Designing a minibinder for an intradiol ring-cleavage dioxygenase domain

Our target is an intradiol ring-cleavage dioxygenases domain-containing protein from Pseudomonadota.

Here is its sequence: MKISRREFAAGAAGVALSAGLDPNSAGAQQRLRPTGQETLGPYYPVRTPASNDPDLTHYPGRQGRASGQLIELTGRVLDTAGRPLPQARITIWQANAAGRYTNPVDHNPVPLDPNFLGVASFRVGRDGSYRLRTVKPGPYPEPSGTIRTPHIHFDVTNADYRLVTQMYFPGESLNATDLLLSTLAVRHRDPASAICNRAATSEPGLLAYSWDIVLLT

And here is the 65-residue minibinder we start from: MMTRKEIIESIKKNIIRLVILFQLLPQQEELEKKGFKPQNGDSASDLRAAIEDVIEKIKKLIKKL

Computed backbone of the complex, before any changes:
Amino acid sequence: MKISRREFAAGAAGVALSAGLDPNSAGAQQRLRPTGQETLGPYYPVRTPASNDPDLTHYPGRQGRASGQLIELTGRVLDTAGRPLPQARITIWQANAAGRYTNPVDHNPVPLDPNFLGVASFRVGRDGSYRLRTVKPGPYPEPSGTIRTPHIHFDVTNADYRLVTQMYFPGESLNATDLLLSTLAVRHRDPASAICNRAATSEPGLLAYSWDIVLLT
Amino acid sequence: MMTRKEIIESIKKNIIRLVILFQLLPQQEELEKKGFKPQNGDSASDLRAAIEDVIEKIKKLIKKL
Repeated sequence: MKISRREFAAGAAGVALSAGLDPNSAGAQQRLRPTGQETLGPYYPVRTPASNDPDLTHYPGRQGRASGQLIELTGRVLDTAGRPLPQARITIWQANAAGRYTNPVDHNPVPLDPNFLGVASFRVGRDGSYRLRTVKPGPYPEPSGTIRTPHIHFDVTNADYRLVTQMYFPGESLNATDLLLSTLAVRHRDPASAICNRAATSEPGLLAYSWDIVLLT
Repeated sequence: MMTRKEIIESIKKNIIRLVILFQLLPQQEELEKKGFKPQNGDSASDLRAAIEDVIEKIKKLIKKL
């Protein structure tokens, strides 16, 4: 009896958790499915400060911290063979815990957080790894009147590829009604592949998540 | 069997999905013009096919009214 794609993915070490497996792989190696794109949205950052160790929860040299649930997000940027892509640059942007972006075009009537940077741009490590400290973004209404589930925007660039996408969170009831997330299914992708995984944490009060990003090379 | 209300709600959701796909299509067309390789299943050609699939779904739902 052959191991099913589901059973194989469940047994693979964390490299394949968020990406799924390509059922058309012919070799001895499993191929990861590329991460699907999502809309850029209206809040792409005006400024993207570079950082070696991105932390959106406070300004360096200041005492205050951003409001909300503190999270740490880790993962790797990989090709479809599971090999790291060490030349990738990640730019991220997200709403604060109240659902407000720092981009001045966001007029959602909830408060800005003066301690929340909201954006970061950084290179991955030699093993393709990335780490981000932030707060869990709040949901917010779209102009259509529907509510976006919590998500983080990613713009991932290397020499050959650029991926604009969004990462979602597990356990959010709004995932069931978010139409951008469900649009992945009409493009023949599993919406679950855009949902990050809970990970172990070493710090009290911190929730840890992991999400691997797969680029077609 | 879907109720009439459920059919109408499905049509509304699929219309919003078309709006999302029409936002994605020019975004992906721009990347391809710049020489970036499309992600499998998200090329401009794939997005046009997804648009046609959603249009066909809407047509089928309308016929159930």

All structures and binding outcomes here are computed predictions, with no experiment behind them.

We begin with Asn40→Pro/Asp42→Glu in the binder, which produces essentially unaltered predicted binding. In this loop, Pro40 gives up a backbone hydrogen bond to target Arg189 and rests against target Pro34 and Leu216. Glu42 keeps the hydrogen bonds to target Gln37 but loses the salt bridges to Arg187 and Arg189. New hydrogen bonds from binder Gln39 may compensate. The starting sequence remains our working design.

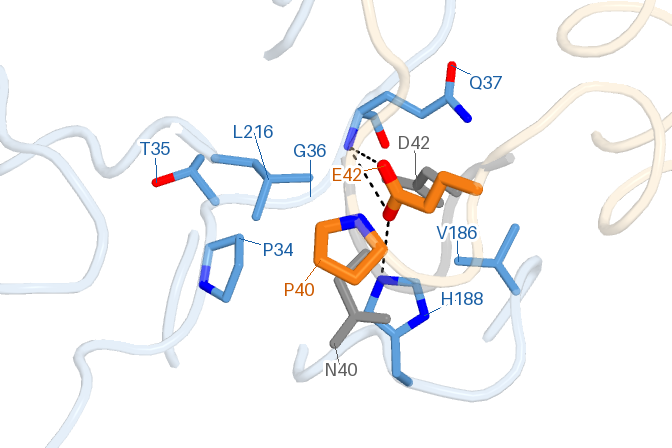
Asn40→Pro/Asp42→Glu near target Pro34, Gln37 and Leu216, with old side chains in gray, new ones in orange and target residues in blue. Each close-up shows one of several predicted models, with close polar atoms joined by dashes; the description keeps to bonds found in a majority of the models.

If Phe36→His/Gln39→Phe is introduced, the predicted verdict for binding is impairment. The binder's Phe36 lies against target Tyr161 and Arg162, which the smaller, more polar histidine only grazes. Binder Gln39 contacts target Leu215 and hydrogen-bonds to the Leu216 backbone, and phenylalanine does neither. Either loss could be responsible, and we keep neither mutation.

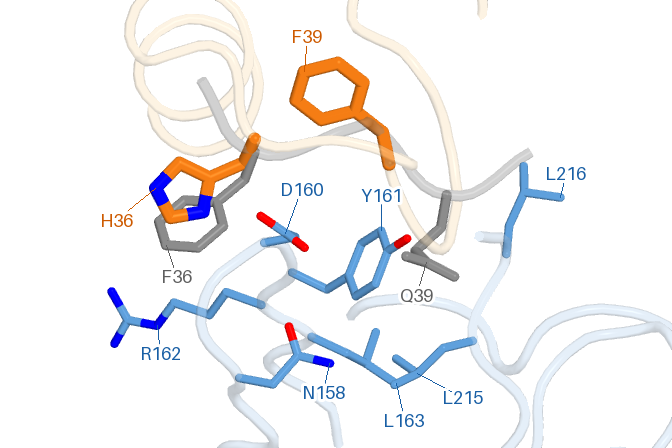
Phe36→His/Gln39→Phe with target Tyr161, Arg162, Leu215 and Leu216.

After Leu24→Phe/Asp42→Asn, the predicted affinity is lower. On the binder's first helix, Phe24 meets the same target residues as leucine, Gln37 through Thr39. The uncharged Asn42 loses the salt bridges to the target arginines and also the hydrogen bonds to target Gln37, which Glu42 retained. That combined loss may explain the result, though the bulkier ring could contribute. The working design stands.

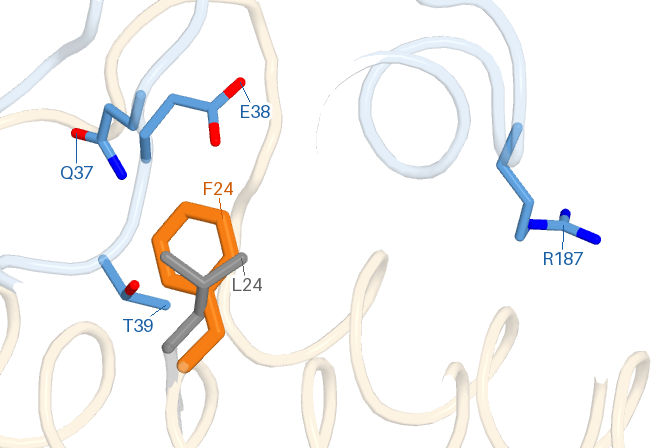
Leu24→Phe with target Gln37, Glu38, Thr39 and Arg187.

Modelled engagement of the target by the Leu31→Phe/Phe36→Tyr variant intensifies. Leu31, on the binder's first helix, reaches only target Arg162, whereas phenylalanine also reaches Gln37 and Val164. Binder Tyr36 preserves the contacts with target Tyr161 and Arg162 and adds Asp160. Flat rings sit well against arginine, and broader coverage plausibly helps, although we cannot divide the credit. This becomes the working design.

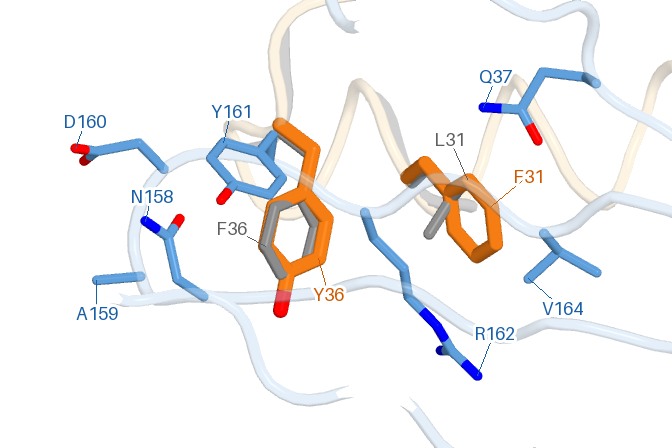
Leu31→Phe/Phe36→Tyr with target Gln37, Asp160, Tyr161, Arg162 and Val164.

Ile20→Leu/Tyr36→Asp likely disfavors complex formation, and strongly. Leu20, on the binder's first helix, still meets target Leu180 and Thr183 but loses Leu179. Binder Asp36 forms a salt bridge with target Arg162 while letting go of Asp160 and Tyr161. The charge pair apparently cannot make up for the lost surface at these two sites, and the variant is dropped.

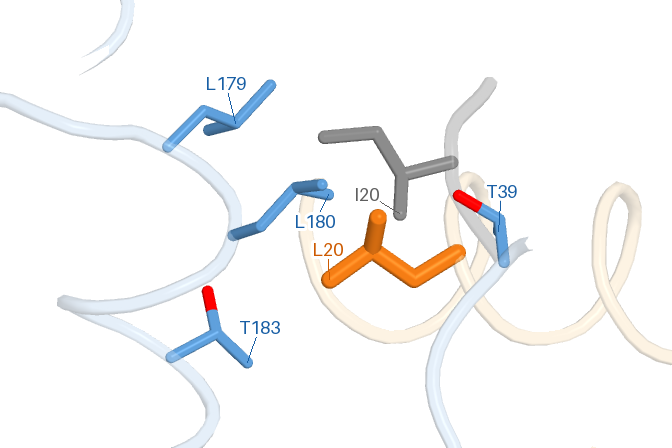
Ile20→Leu with target Leu179, Leu180 and Thr183.

Consider Phe31→Asn/Lys37→His. Relative to the working design, predicted affinity is lowered. Binder Asn31 offers target Arg162 a hydrogen bond in place of the ring's spread across Gln37, Arg162 and Val164. Binder His37 keeps the backbone hydrogen bond to target Asp160, but trades lysine's contacts with Leu216 and Thr217 for Asp160 and Tyr161. Shorter side chains may cover this region less well, and we leave both behind.

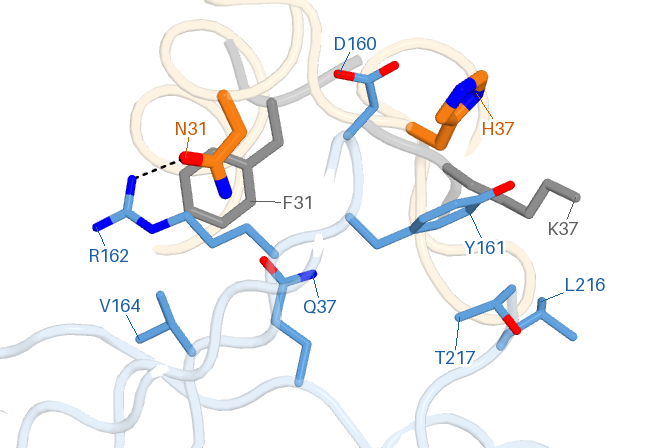
Phe31→Asn/Lys37→His with target Asp160, Arg162, Val164, Leu216 and Thr217.

What Gln23→Ser/Asn40→Gln produces is about the same predicted binding. Binder position 23 only brushes target Thr39 with either residue. Binder position 40 hydrogen-bonds to target Arg189 through its backbone, which glutamine does just as asparagine did. Little changes at the interface, and the working design stays.

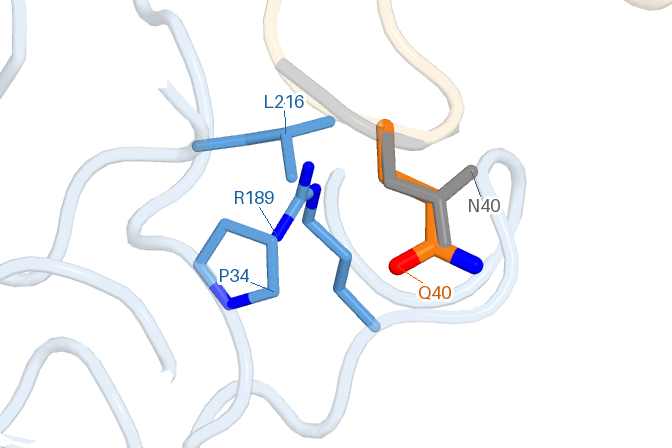
Asn40→Gln with target Pro34, Arg189 and Leu216.

If Lys37→Asp/Leu47→Arg is introduced, the computed verdict is severe impairment. Binder Asp37 retains the backbone bond to target Asp160 but loses Leu216 and Thr217. On the binder's second helix, Arg47 exchanges leucine's contact with target Arg187 for a hydrogen bond to Gln37, and binder Asp42 loses its salt bridge to target Arg189. Each mutation brings a charge near a like charge on the target, so repulsion is a reasonable suspect. Neither is kept.

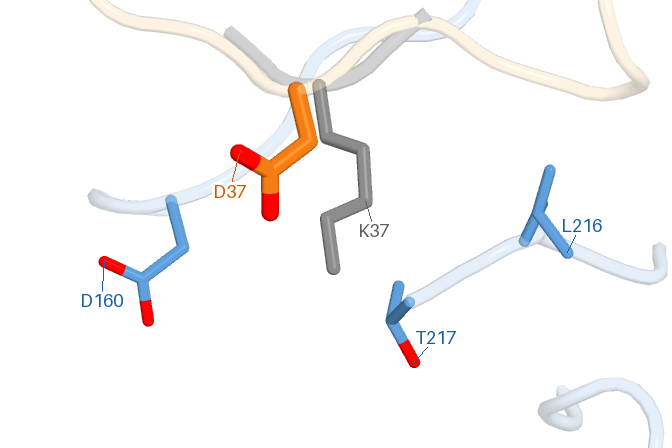
Lys37→Asp with target Asp160, Leu216 and Thr217.

After Gln27→Leu/Tyr36→Lys, the predicted affinity is much lower. From the first helix, binder Gln27 hydrogen-bonds to the target backbone at Glu38 and Leu40, something a leucine side chain cannot do. Binder Lys36 finds no stable contact where tyrosine spanned target Asp160 through Arg162. Losing both footholds probably explains the size of the fall, and the working design is unchanged.

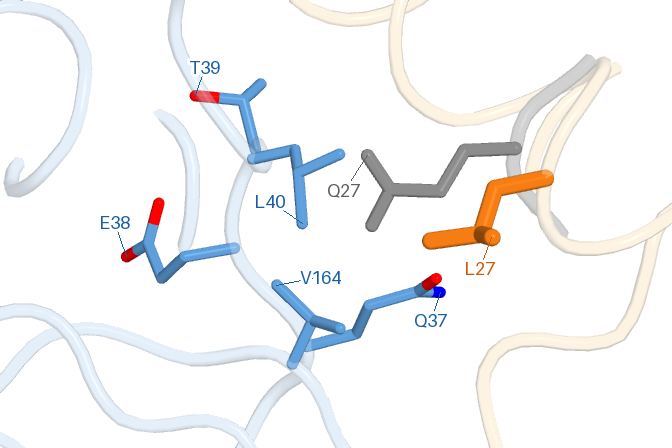
Gln27→Leu with target Gln37, Glu38, Thr39 and Leu40.

Modelled engagement by the Leu21→Phe/Asp53→Ile variant persists more or less unchanged. Binder Phe21 keeps leucine's contacts with target Val186 and Arg187 and adds Thr183. Position 53, on the binder's second helix, goes from skimming target His188 to skimming Val186. Extra hydrophobic material here brings no evident benefit, so we do not adopt it.

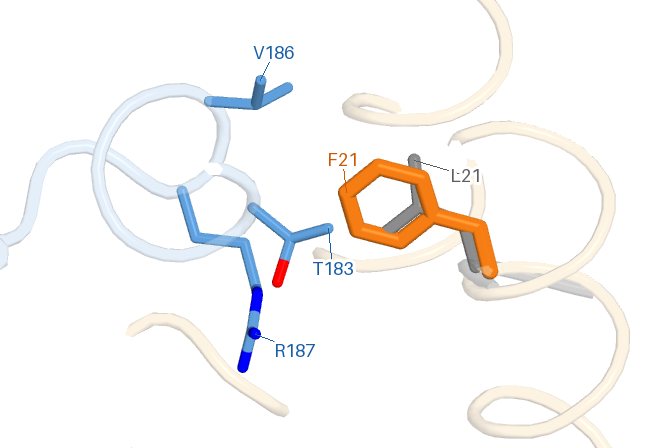
Leu21→Phe with target Thr183, Val186 and Arg187.

Ile20→Arg/Lys37→Arg likely disfavors complex formation. Binder Arg20, like leucine before it, holds target Leu180 and Thr183 but loses Leu179, and it brings a charge to a largely nonpolar patch. Binder Arg37 leaves target Leu216 and Thr217 to hydrogen-bond with Tyr161. The new bond seems too little to offset the losses, and we set the variant aside.

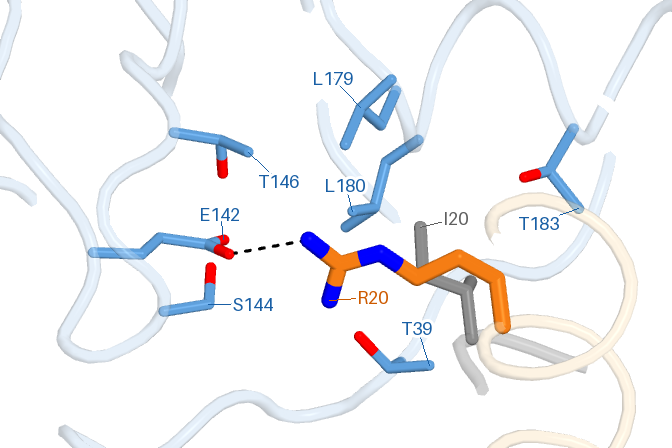
Ile20→Arg with target Thr39, Leu179, Leu180 and Thr183.

Consider Arg17→Met/Gln27→Tyr. Predicted affinity is lowered relative to the working design. Met17, on the binder's first helix, loses a hydrogen bond to target Ser182 while gaining contact with Val186 and Arg187. Binder Tyr27 still bonds to the target's Glu38 backbone and reaches Val164, but loses Leu40. Glutamine's amide, which both donates and accepts hydrogen bonds, may suit that backbone better. Neither mutation goes forward.

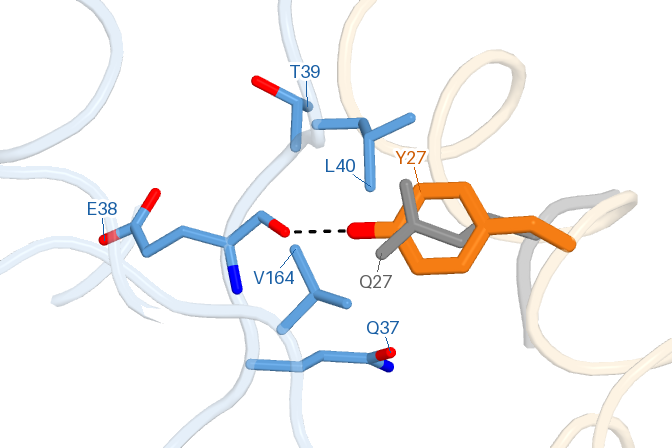
Gln27→Tyr with target Glu38, Leu40 and Val164.

What Tyr36→Arg/Gln39→Arg produces is far weaker predicted binding. Binder Arg36 abandons target Asp160 through Arg162 and hardly reaches Ala159. Binder Arg39 loses target Leu215 and Leu216 and makes only glancing contact with Gln37 and Arg162. Added positive charge near the target's Arg162 may be pushing these side chains away. We stay with the working design.

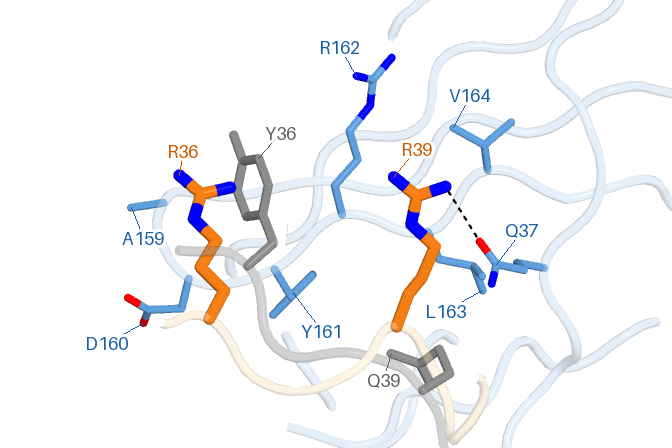
Tyr36→Arg/Gln39→Arg with target Ala159, Asp160, Tyr161 and Arg162.

If Gln39→Leu/Asn40→Glu is introduced, the predicted verdict is improvement. Binder Leu39 gives up glutamine's hydrogen bond to target Leu216 and nestles among Tyr161, Leu163 and Leu215. Binder Glu40 shifts its backbone bond from target Arg189 to Leu216, and binder Lys37 leaves target Thr217 and forms a salt bridge with Asp160. Leucine seems to fit a hydrophobic patch that phenylalanine and arginine missed, though the mutations are not tested apart. Both join the working design.

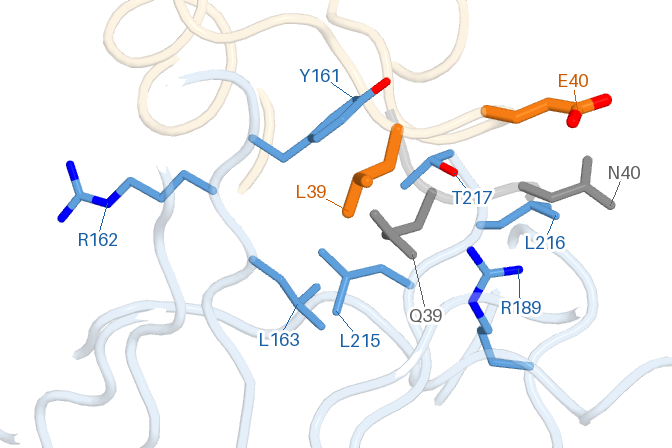
Gln39→Leu/Asn40→Glu with target Tyr161, Leu163, Arg189, Leu215 and Leu216.

After Leu24→Tyr/Lys37→His, the predicted affinity is much lower. Binder Tyr24 loses target Gln37 but gains hydrogen bonds to Glu38 and Thr183 and contact with Arg187. Binder His37 keeps its other contacts but loses the salt bridge to target Asp160. That loss may matter, as may crowding at position 24, but the contacts alone do not explain so large a drop. We keep neither mutation.

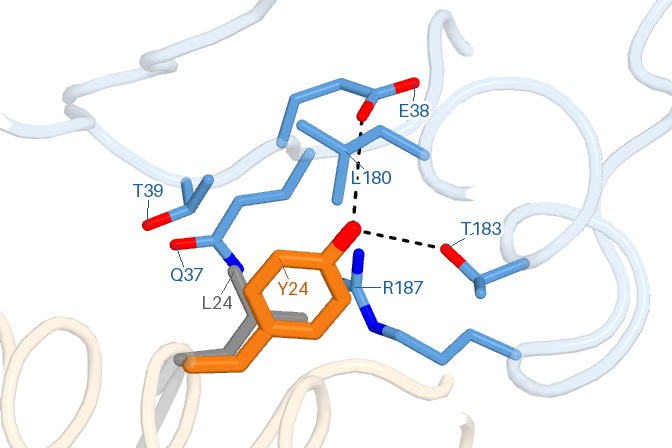
Leu24→Tyr with target Gln37, Glu38, Thr39, Thr183 and Arg187.

The best design overall therefore carries Leu31→Phe/Phe36→Tyr/Gln39→Leu/Asn40→Glu. It is predicted to bind far better than the starting design, with a confidently modelled interface.

Here is its sequence: MMTRKEIIESIKKNIIRLVILFQLLPQQEEFEKKGYKPLEGDSASDLRAAIEDVIEKIKKLIKKL

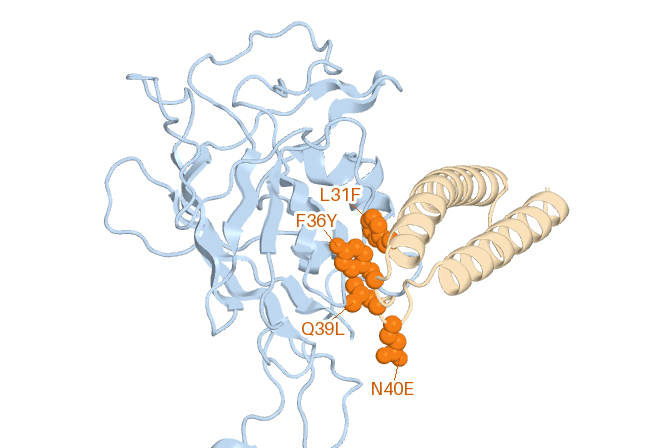
The final complex, with the target in pale blue, the binder in pale orange and the side chains that differ from the start as orange spheres.

So what does this target want? Since the mutations come in pairs, our reading of any one position is an inference. The predictions favor aromatic rings at binder positions 31 and 36, around target Tyr161, Arg162 and Val164, and leucine at 39, against target Tyr161, Leu163 and Leu215. In the same binder loop they favor Lys37 beside target Asp160, and an acidic residue at 42, near target Gln37, Arg187 and Arg189. Position 40, which bonds through its backbone, looks more permissive.

Along the binder's first helix, the predictions favor Ile20 against target Leu180 and Thr183, Leu24 against target Gln37 through Thr39, and Gln27 bonding to the target backbone at Glu38 and Leu40. Binder positions 21, 23 and 53 appear to tolerate the changes tried. The predictions argue against charged side chains at binder positions 20, 36, 39 and 47, against rings at 24, and against replacing Gln27 or Lys37. Above all, they caution against giving up broad, close-fitting contact for an isolated hydrogen bond or salt bridge.